Interviewer: What is the starting design, and how does it sit?

The target is a SufE family protein from Balneatrix alpica: MTAITQADALMQLRQHPWLEQSRATLLQPLMQANGWEGRYRELMRLGKELPALPATLLAQAEPIQGCESAVNWVYGLAEDQRFYCWLDGDARIIKGLLAILLLQVNGQPLAQLQTWDGAEDFAALQLERHLSPSRGNGLRLIRQRIQAAISELSQPS

The binder is a nanobody, numbered sequentially along its chain: QVQLVESGGGLVQAGGSLRLSCAASGFTSDELIVWWYRQAPGKEREWVAAIHPLTGNIWYADSVKGRFTISRDNAKNTVYLQMNSLKPEDTAVYYCNVDDLDSTDDDADYWGQGTQVTVSA

In silico complex, binder last:
């Protein structure tokens, strides 16, 4: 599946509610949580607040292959040379993980995303030790798919 | 339906032991975290111990490390909290909580009714 290129669909990608808020503000409760239990609860809360994929974009959504739970997304490069996307999933833990990834990439200049691998926040928060092997694998596949999209959008055509 | 039943509470003298049980039923997923919380009168509920039954990972709050042990019996679908060297400060209602990480229901966070533990001086 290729990137969204239609002007009205690209405009809708740029209406993601979290684009009007700072990443630091949205992540602050998670980053400041005390201990493992606090971080876990804030991750679940963040995932619960993840904006759902709008119905008007669903027909264009791509599933991310290989994940055990449903993960869907749409993405595109706008005229301002910034990457925009909506990420959505059905399982509570997956929504938390997607929220962290979304906040790293959405609305960022494509040039700045060339070295993005998505690992930093998860290591700093020690979240990977709390995932089953299948969930850790799913997170890696999601990160790889986003990296592939960034690479694809960076190629001349 | 998801159901949680705690048992094993009671009155014990300081230095004694109790074993709490949390019998769980009705879950459709193995991606769960089982928590023990406690709440003393006039205090906020606090986390005590947790276990991820699938991975076997176990966590303890600092206040109970070395004194409490969480374990599971998958055949009985039951999680235990063995409480040794009990102190009057451990007096509280103890609750089990199950958090279903794979649920598509954002409110799949289940609580038992609690069991009273009272530790006399």
């Amino acid at each position: 599946m290729t990137a969204i290129t239609q002007a009205d669909a690209l405009m809708q990608l740029r209406q993601h509610p979290w684009l009007e808020q700072s990443r630091a503000t949205l992540l602050q409760p998670l980053m400041q949580a005390n201990g493992w239990e606090g971080r876990y609860r804030e991750l679940m809360r963040l995932g619960k607040e993840l904006p759902a994929l709008p119905a008007t974009l669903l027909a264009q959504a791509e599933p991310i292959q290989g994940c055990e739970s449903a993960v869907n997304w749409v993405y595109g490069l706008a005229e301002d040379q910034r990457f925009y996307c909506w990420l959505d999933g059905d399982a509570r833990i997956i929504k938390g993980l997607l929220a962290i990834l979304l906040l790293q990439v959405n609305g960022q200049p494509l040039a700045q995303l060339q070295t993005w691998d998505g690992a930093e926040d998860f290591a700093a928060l020690q979240l990977e030790r709390h995932l089953s092997p299948s969930r850790g694998n799913g997170l890696r596949l999601i990160r790889q798919r986003i990296q592939a999209a960034i690479s694809e959008l960076s190629q001349p055509s | 339906q998801v159901q949680l039943v705690e048992s094993g509470g009671g009155l014990v003298q300081a230095g004694g032991s109790l074993r709490l049980s949390c019998a769980a039923s009705g879950f459709t997923s193995d991606e769960l975290i089982v928590w023990w919380y406690r709440q003393a009168p006039g205090k906020e509920r606090e986390w005590v111990a947790a276990i991820h039954p699938l991975t076997g990972n176990i966590w303890y709050a600092d206040s109970v490390k070395g004194r409490f042990t969480i374990s599971r019996d998958n055949a009985k679908n039951t999680v235990y909290l063995q409480m040794n060297s009990l102190k009057p400060e451990d007096t509280a209602v103890y609750y089990c909580n199950v958090d279903d990480l794979d649920s598509t229901d954002d409110d799949a966070d289940y609580w038992g009714q609690g069991t009273q533990v009272t530790v006399s001086a």

Designer: The binder's I33, W35 and W59 gather around the target's W36, on a helix, and framework Y37 hydrogen-bonds to the target's E37 and R41. In CDR3, L101 rests against the target's Y40, M44 and I93, while several aspartates pair with arginines and lysines. All structures and binding effects here are computed and would need confirming by experiment.

Interviewer: Is the first candidate, D100N, predicted to weaken or strengthen the association?

Designer: Weaken it. In CDR3, D100 hydrogen-bonds through its backbone to the target's R92, and with asparagine no reliable pose emerges. Asparagine has the same backbone, so the charge may matter, perhaps for shaping the loop.

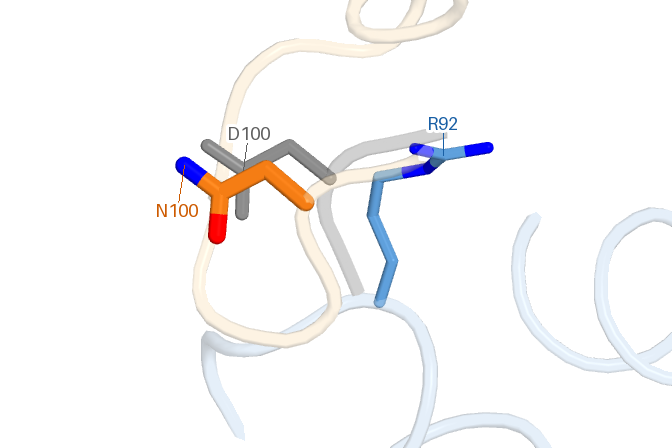
D100N beside the target's R92, with the old side chain gray, the new one orange and target residues blue. The close-ups each come from a single predicted structure, whose polar contacts are dashed; the description keeps to bonds found in a majority of the models.

Interviewer: What is your best estimate for L54N?

Designer: Binding is preserved, by this estimate. L54, in CDR2, only grazes the target's S132, and asparagine finds no lasting contact, so there seems little to lose. The working design stays as it is.

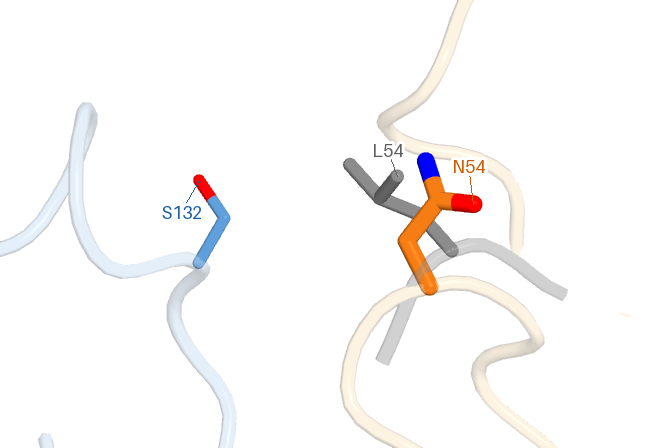
L54N with the target's S132.

Interviewer: True or false: D107Q changes predicted binding very little.

Designer: True, so it is not adopted. This CDR3 mutation gives up a salt bridge to the target's K48, and the binder's A108 loses its backbone hydrogen bond to the target's R92. Both appear dispensable here.

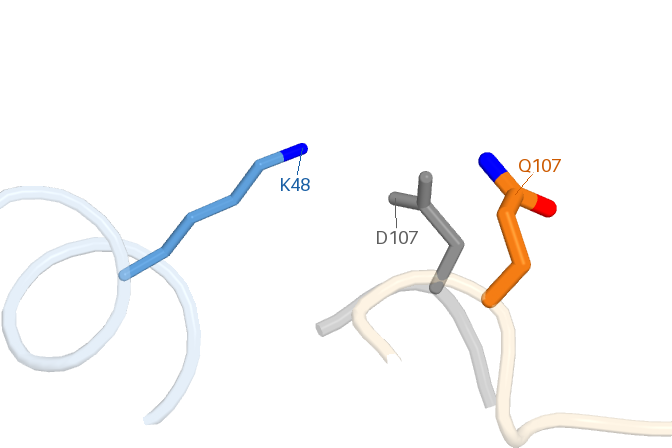
D107Q with the target's K48.

Interviewer: Give me a call on I33W: keep, cut or indifferent?

Designer: Cut; predicted binding worsens. I33, in CDR1, fits against the target's W36 and Y40, whereas the tryptophan variant has no dependable placement. A large indole probably crowds those rings.

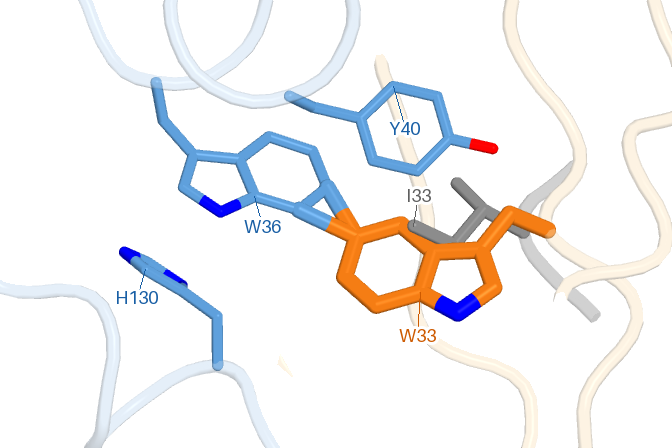
I33W among the target's W36, Y40 and H130.

Interviewer: Does D100K weaken or strengthen the modelled association?

Designer: It weakens it. The backbone bond to the target's R92 again gives way to an uncertain pose. Neutral and positive replacements both fare worse, which suggests an acid suits this loop beside a basic surface.

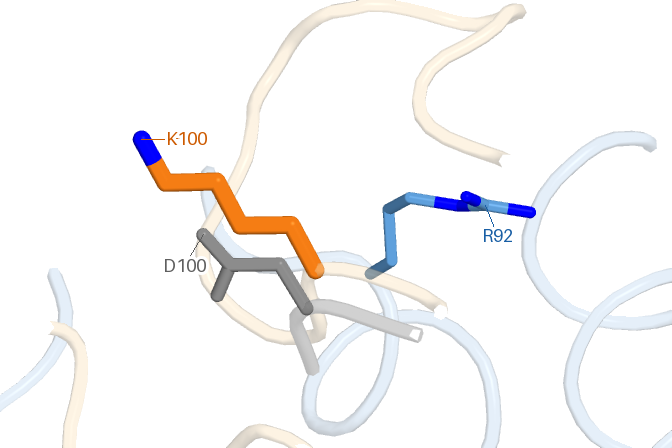
D100K with the target's R92.

Interviewer: Would you estimate that H52T strengthens, weakens or preserves binding?

Designer: Preserves it, by this estimate. H52, in CDR2, just brushes the target's H130, and the shorter threonine holds no consistent contact. Histidine seems to contribute little, but it stays.

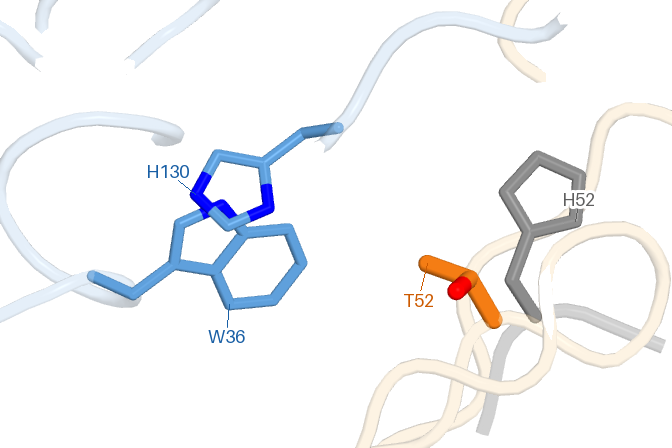
H52T near the target's W36 and H130.

Interviewer: True or false: T104N makes little difference to the prediction.

Designer: False; predicted binding deteriorates. T104, in CDR3, leans on D90 in a target loop, and with asparagine the binder cannot be placed with confidence. The longer amide may fit poorly there.

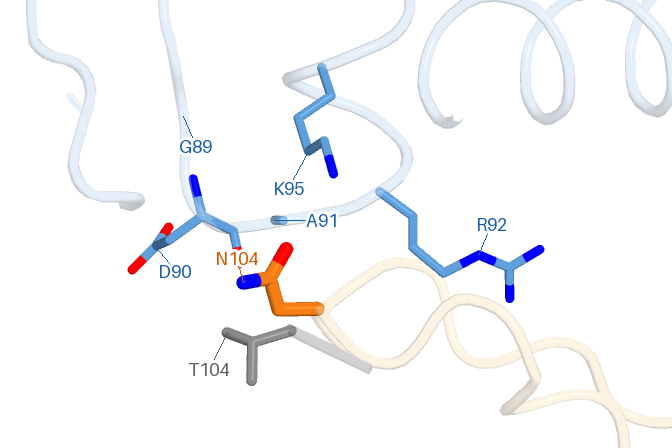
T104N near the target's G89, D90, A91, R92 and K95.

Interviewer: Keep, cut or indifferent on D102G?

Designer: Keep; predicted binding improves, and this becomes the working design. CDR3 loses a salt bridge to the target's R135, with glycine only skimming that residue and A91. However, the binder's E31 leaves its hydrogen bond with the target's S132 to pack and pair with R135, and the binder's A50 meets the target's W36. Glycine may let the loop settle while another acid takes over the arginine.

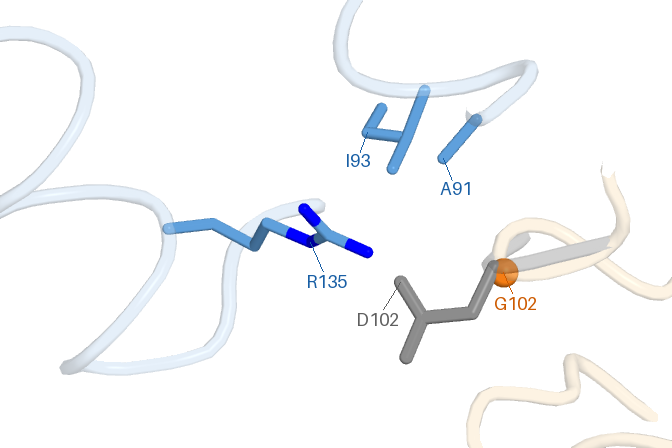
D102G with the target's A91, I93 and R135.

Interviewer: Does the double mutation D106P/D109N weaken or strengthen the association?

Designer: It is predicted to strengthen it, and both CDR3 mutations are carried forward. Proline retains D106's packing on the target's K48 but drops the salt bridge to K95. N109 trades a salt bridge with the target's R41 for glancing contact with R41 and R92. The binder's Y37 gains packing on the target's E37, while its A50 contact and D100 backbone bond disappear. These contacts hardly explain the gain. Proline might stiffen the loop, but neither mutation can be credited alone.

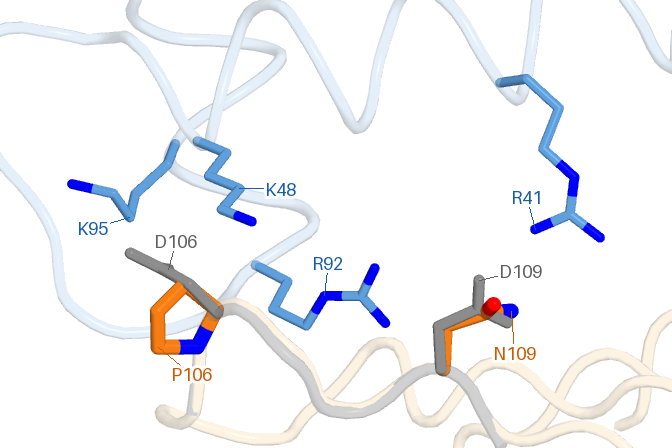
D106P/D109N with the target's R41, K48, R92 and K95.

Interviewer: What is your estimate for W35L?

Designer: It strengthens binding, by this estimate, and joins the working design. The CDR1 tryptophan by now spans the target's W36, E37, Y40 and R41, while leucine touches only W36. Yet the binder's A50 returns to W36, and D100 regains its backbone bond to the target's R92. A smaller hydrophobic side chain plausibly lets its neighbours seat better.

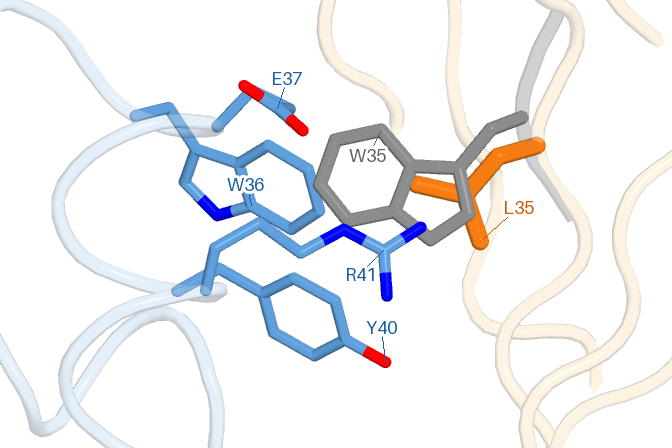
W35L against the target's W36, E37, Y40 and R41.

Interviewer: True or false: D105G leaves modelled binding much the same.

Designer: False; it deteriorates in the model. Either residue at this CDR3 position makes only faint contact with the target's R92, but with glycine the binder's P106 loses a backbone hydrogen bond to that arginine. Extra flexibility may unsettle this stretch, so D105 remains.

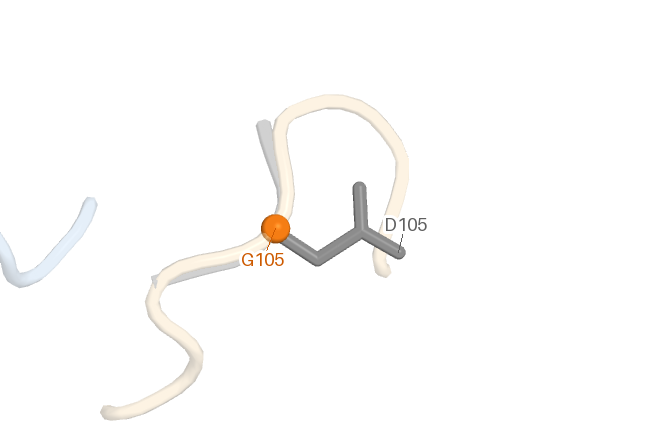
D105G, with no target residue close enough to be drawn.

Interviewer: What is your call on L101R?

Designer: Cut; predicted binding worsens sharply. L101 nestles against the target's Y40, M44 and I93, with backbone hydrogen bonds to R92 and I93. Arginine yields no trustworthy pose, probably because it pushes a positive charge into a hydrophobic patch bordered by basic residues.

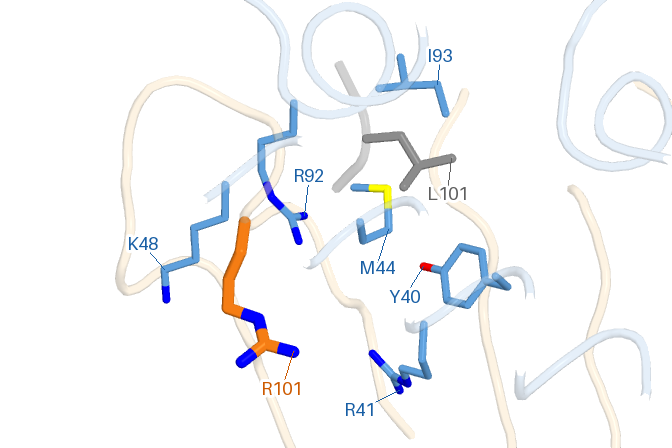
L101R laid onto the earlier design's pose, among the target's Y40, R41, M44, K48, R92 and I93.

Interviewer: Does H52Y weaken or strengthen the predicted association?

Designer: It strengthens it, so tyrosine enters the working design. Histidine lies at the fringe of the target's H130 and S132, whereas tyrosine packs against H130, and the binder's L54 settles onto S132. Since shortening this side chain changes little, the benefit may come from longer aromatic reach.

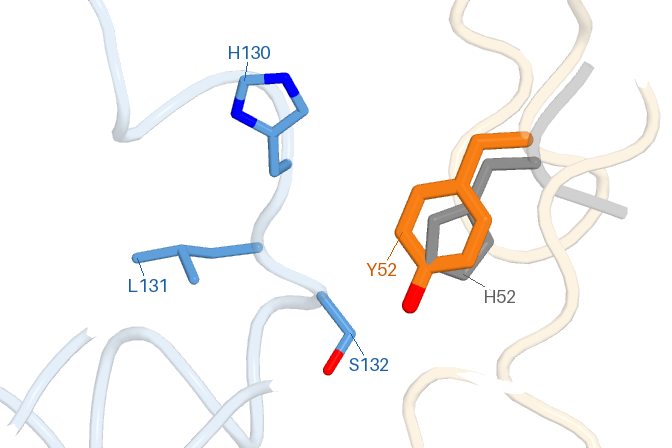
H52Y with the target's H130, L131 and S132.

Interviewer: How do you estimate D99S/T104S affects binding?

Designer: It preserves it, by this estimate, and is not carried forward. In CDR3, S99 keeps a hydrogen bond to the target's Y40 and forms one to R92, but loses the packing on Y40 and the salt bridges to R41 and R92. S104 has only a light touch on the target's D90. The binder's Y52 shifts from the target's H130 to S132, L54 loses its packing there, and the binder's Y37 releases the target's R41. The contacts do not explain why this costs so little.

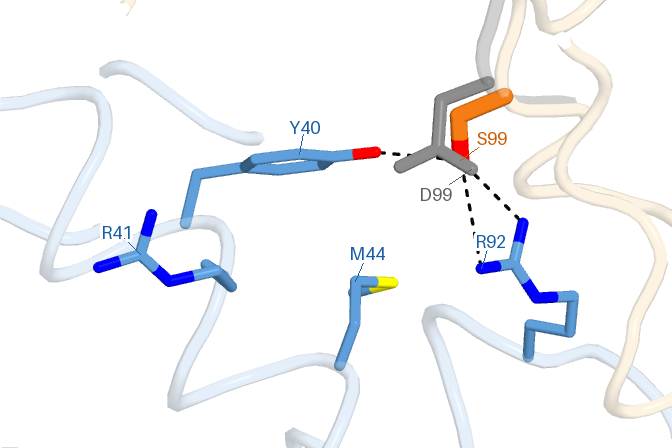
D99S, from the double mutation, with the target's Y40, R41, M44 and R92.

Interviewer: True or false: D99S alone changes predicted binding very little.

Designer: True, and the working design keeps D99. Serine again hydrogen-bonds to the target's Y40 and R92, which may offset the lost salt bridges and packing. This also suggests T104S is tolerated, at least alongside D99S.

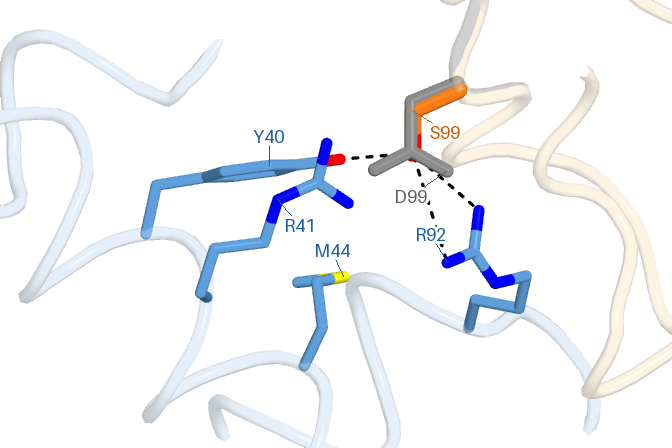
D99S alone with the target's Y40, R41, M44 and R92.

Interviewer: Which design comes out best overall?

Designer: The one carrying W35L/H52Y/D102G/D106P/D109N, which has a confidently modelled interface and is predicted to bind far better than the start.

Its sequence is: QVQLVESGGGLVQAGGSLRLSCAASGFTSDELIVLWYRQAPGKEREWVAAIYPLTGNIWYADSVKGRFTISRDNAKNTVYLQMNSLKPEDTAVYYCNVDDLGSTDPDANYWGQGTQVTVSA

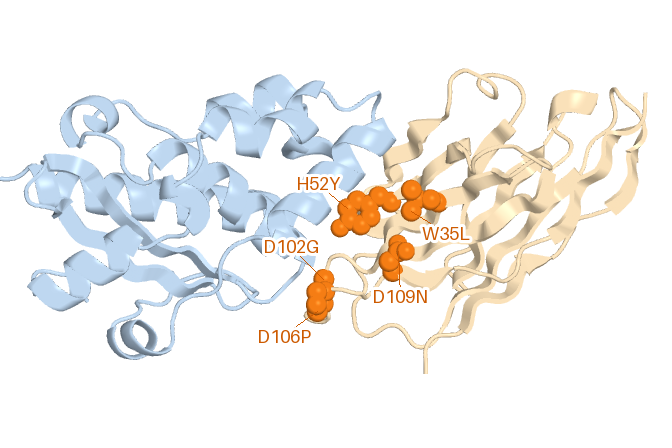
The final complex, with the target pale blue, the binder pale orange and the side chains that differ from the start as orange spheres.

Interviewer: What does this target want from a binder?

Designer: The predictions favor well-fitted hydrophobic side chains on its helical face. Binder position 101 suits leucine against the target's Y40, M44 and I93, with arginine strongly disfavored. Around the target's W36, isoleucine at 33 and leucine at 35 each do better than tryptophan. Near the target's H130, the extra reach of tyrosine at 52 is favored.

The polar contacts come largely from the binder's Y37 and N97 meeting the target's R41, its E31 pairing with R135, and the CDR3 backbone bonding to R92 and I93. Within that loop, the predictions favor aspartate at 100 and 105, threonine or perhaps serine at 104, glycine at 102, and P106 with N109 as a pair. They argue against asparagine or lysine at 100, asparagine at 104 and glycine at 105. The salt bridges from 99 and 107 each look expendable, so the modelled fit appears to depend more on packing and loop shape than on pairing every charge.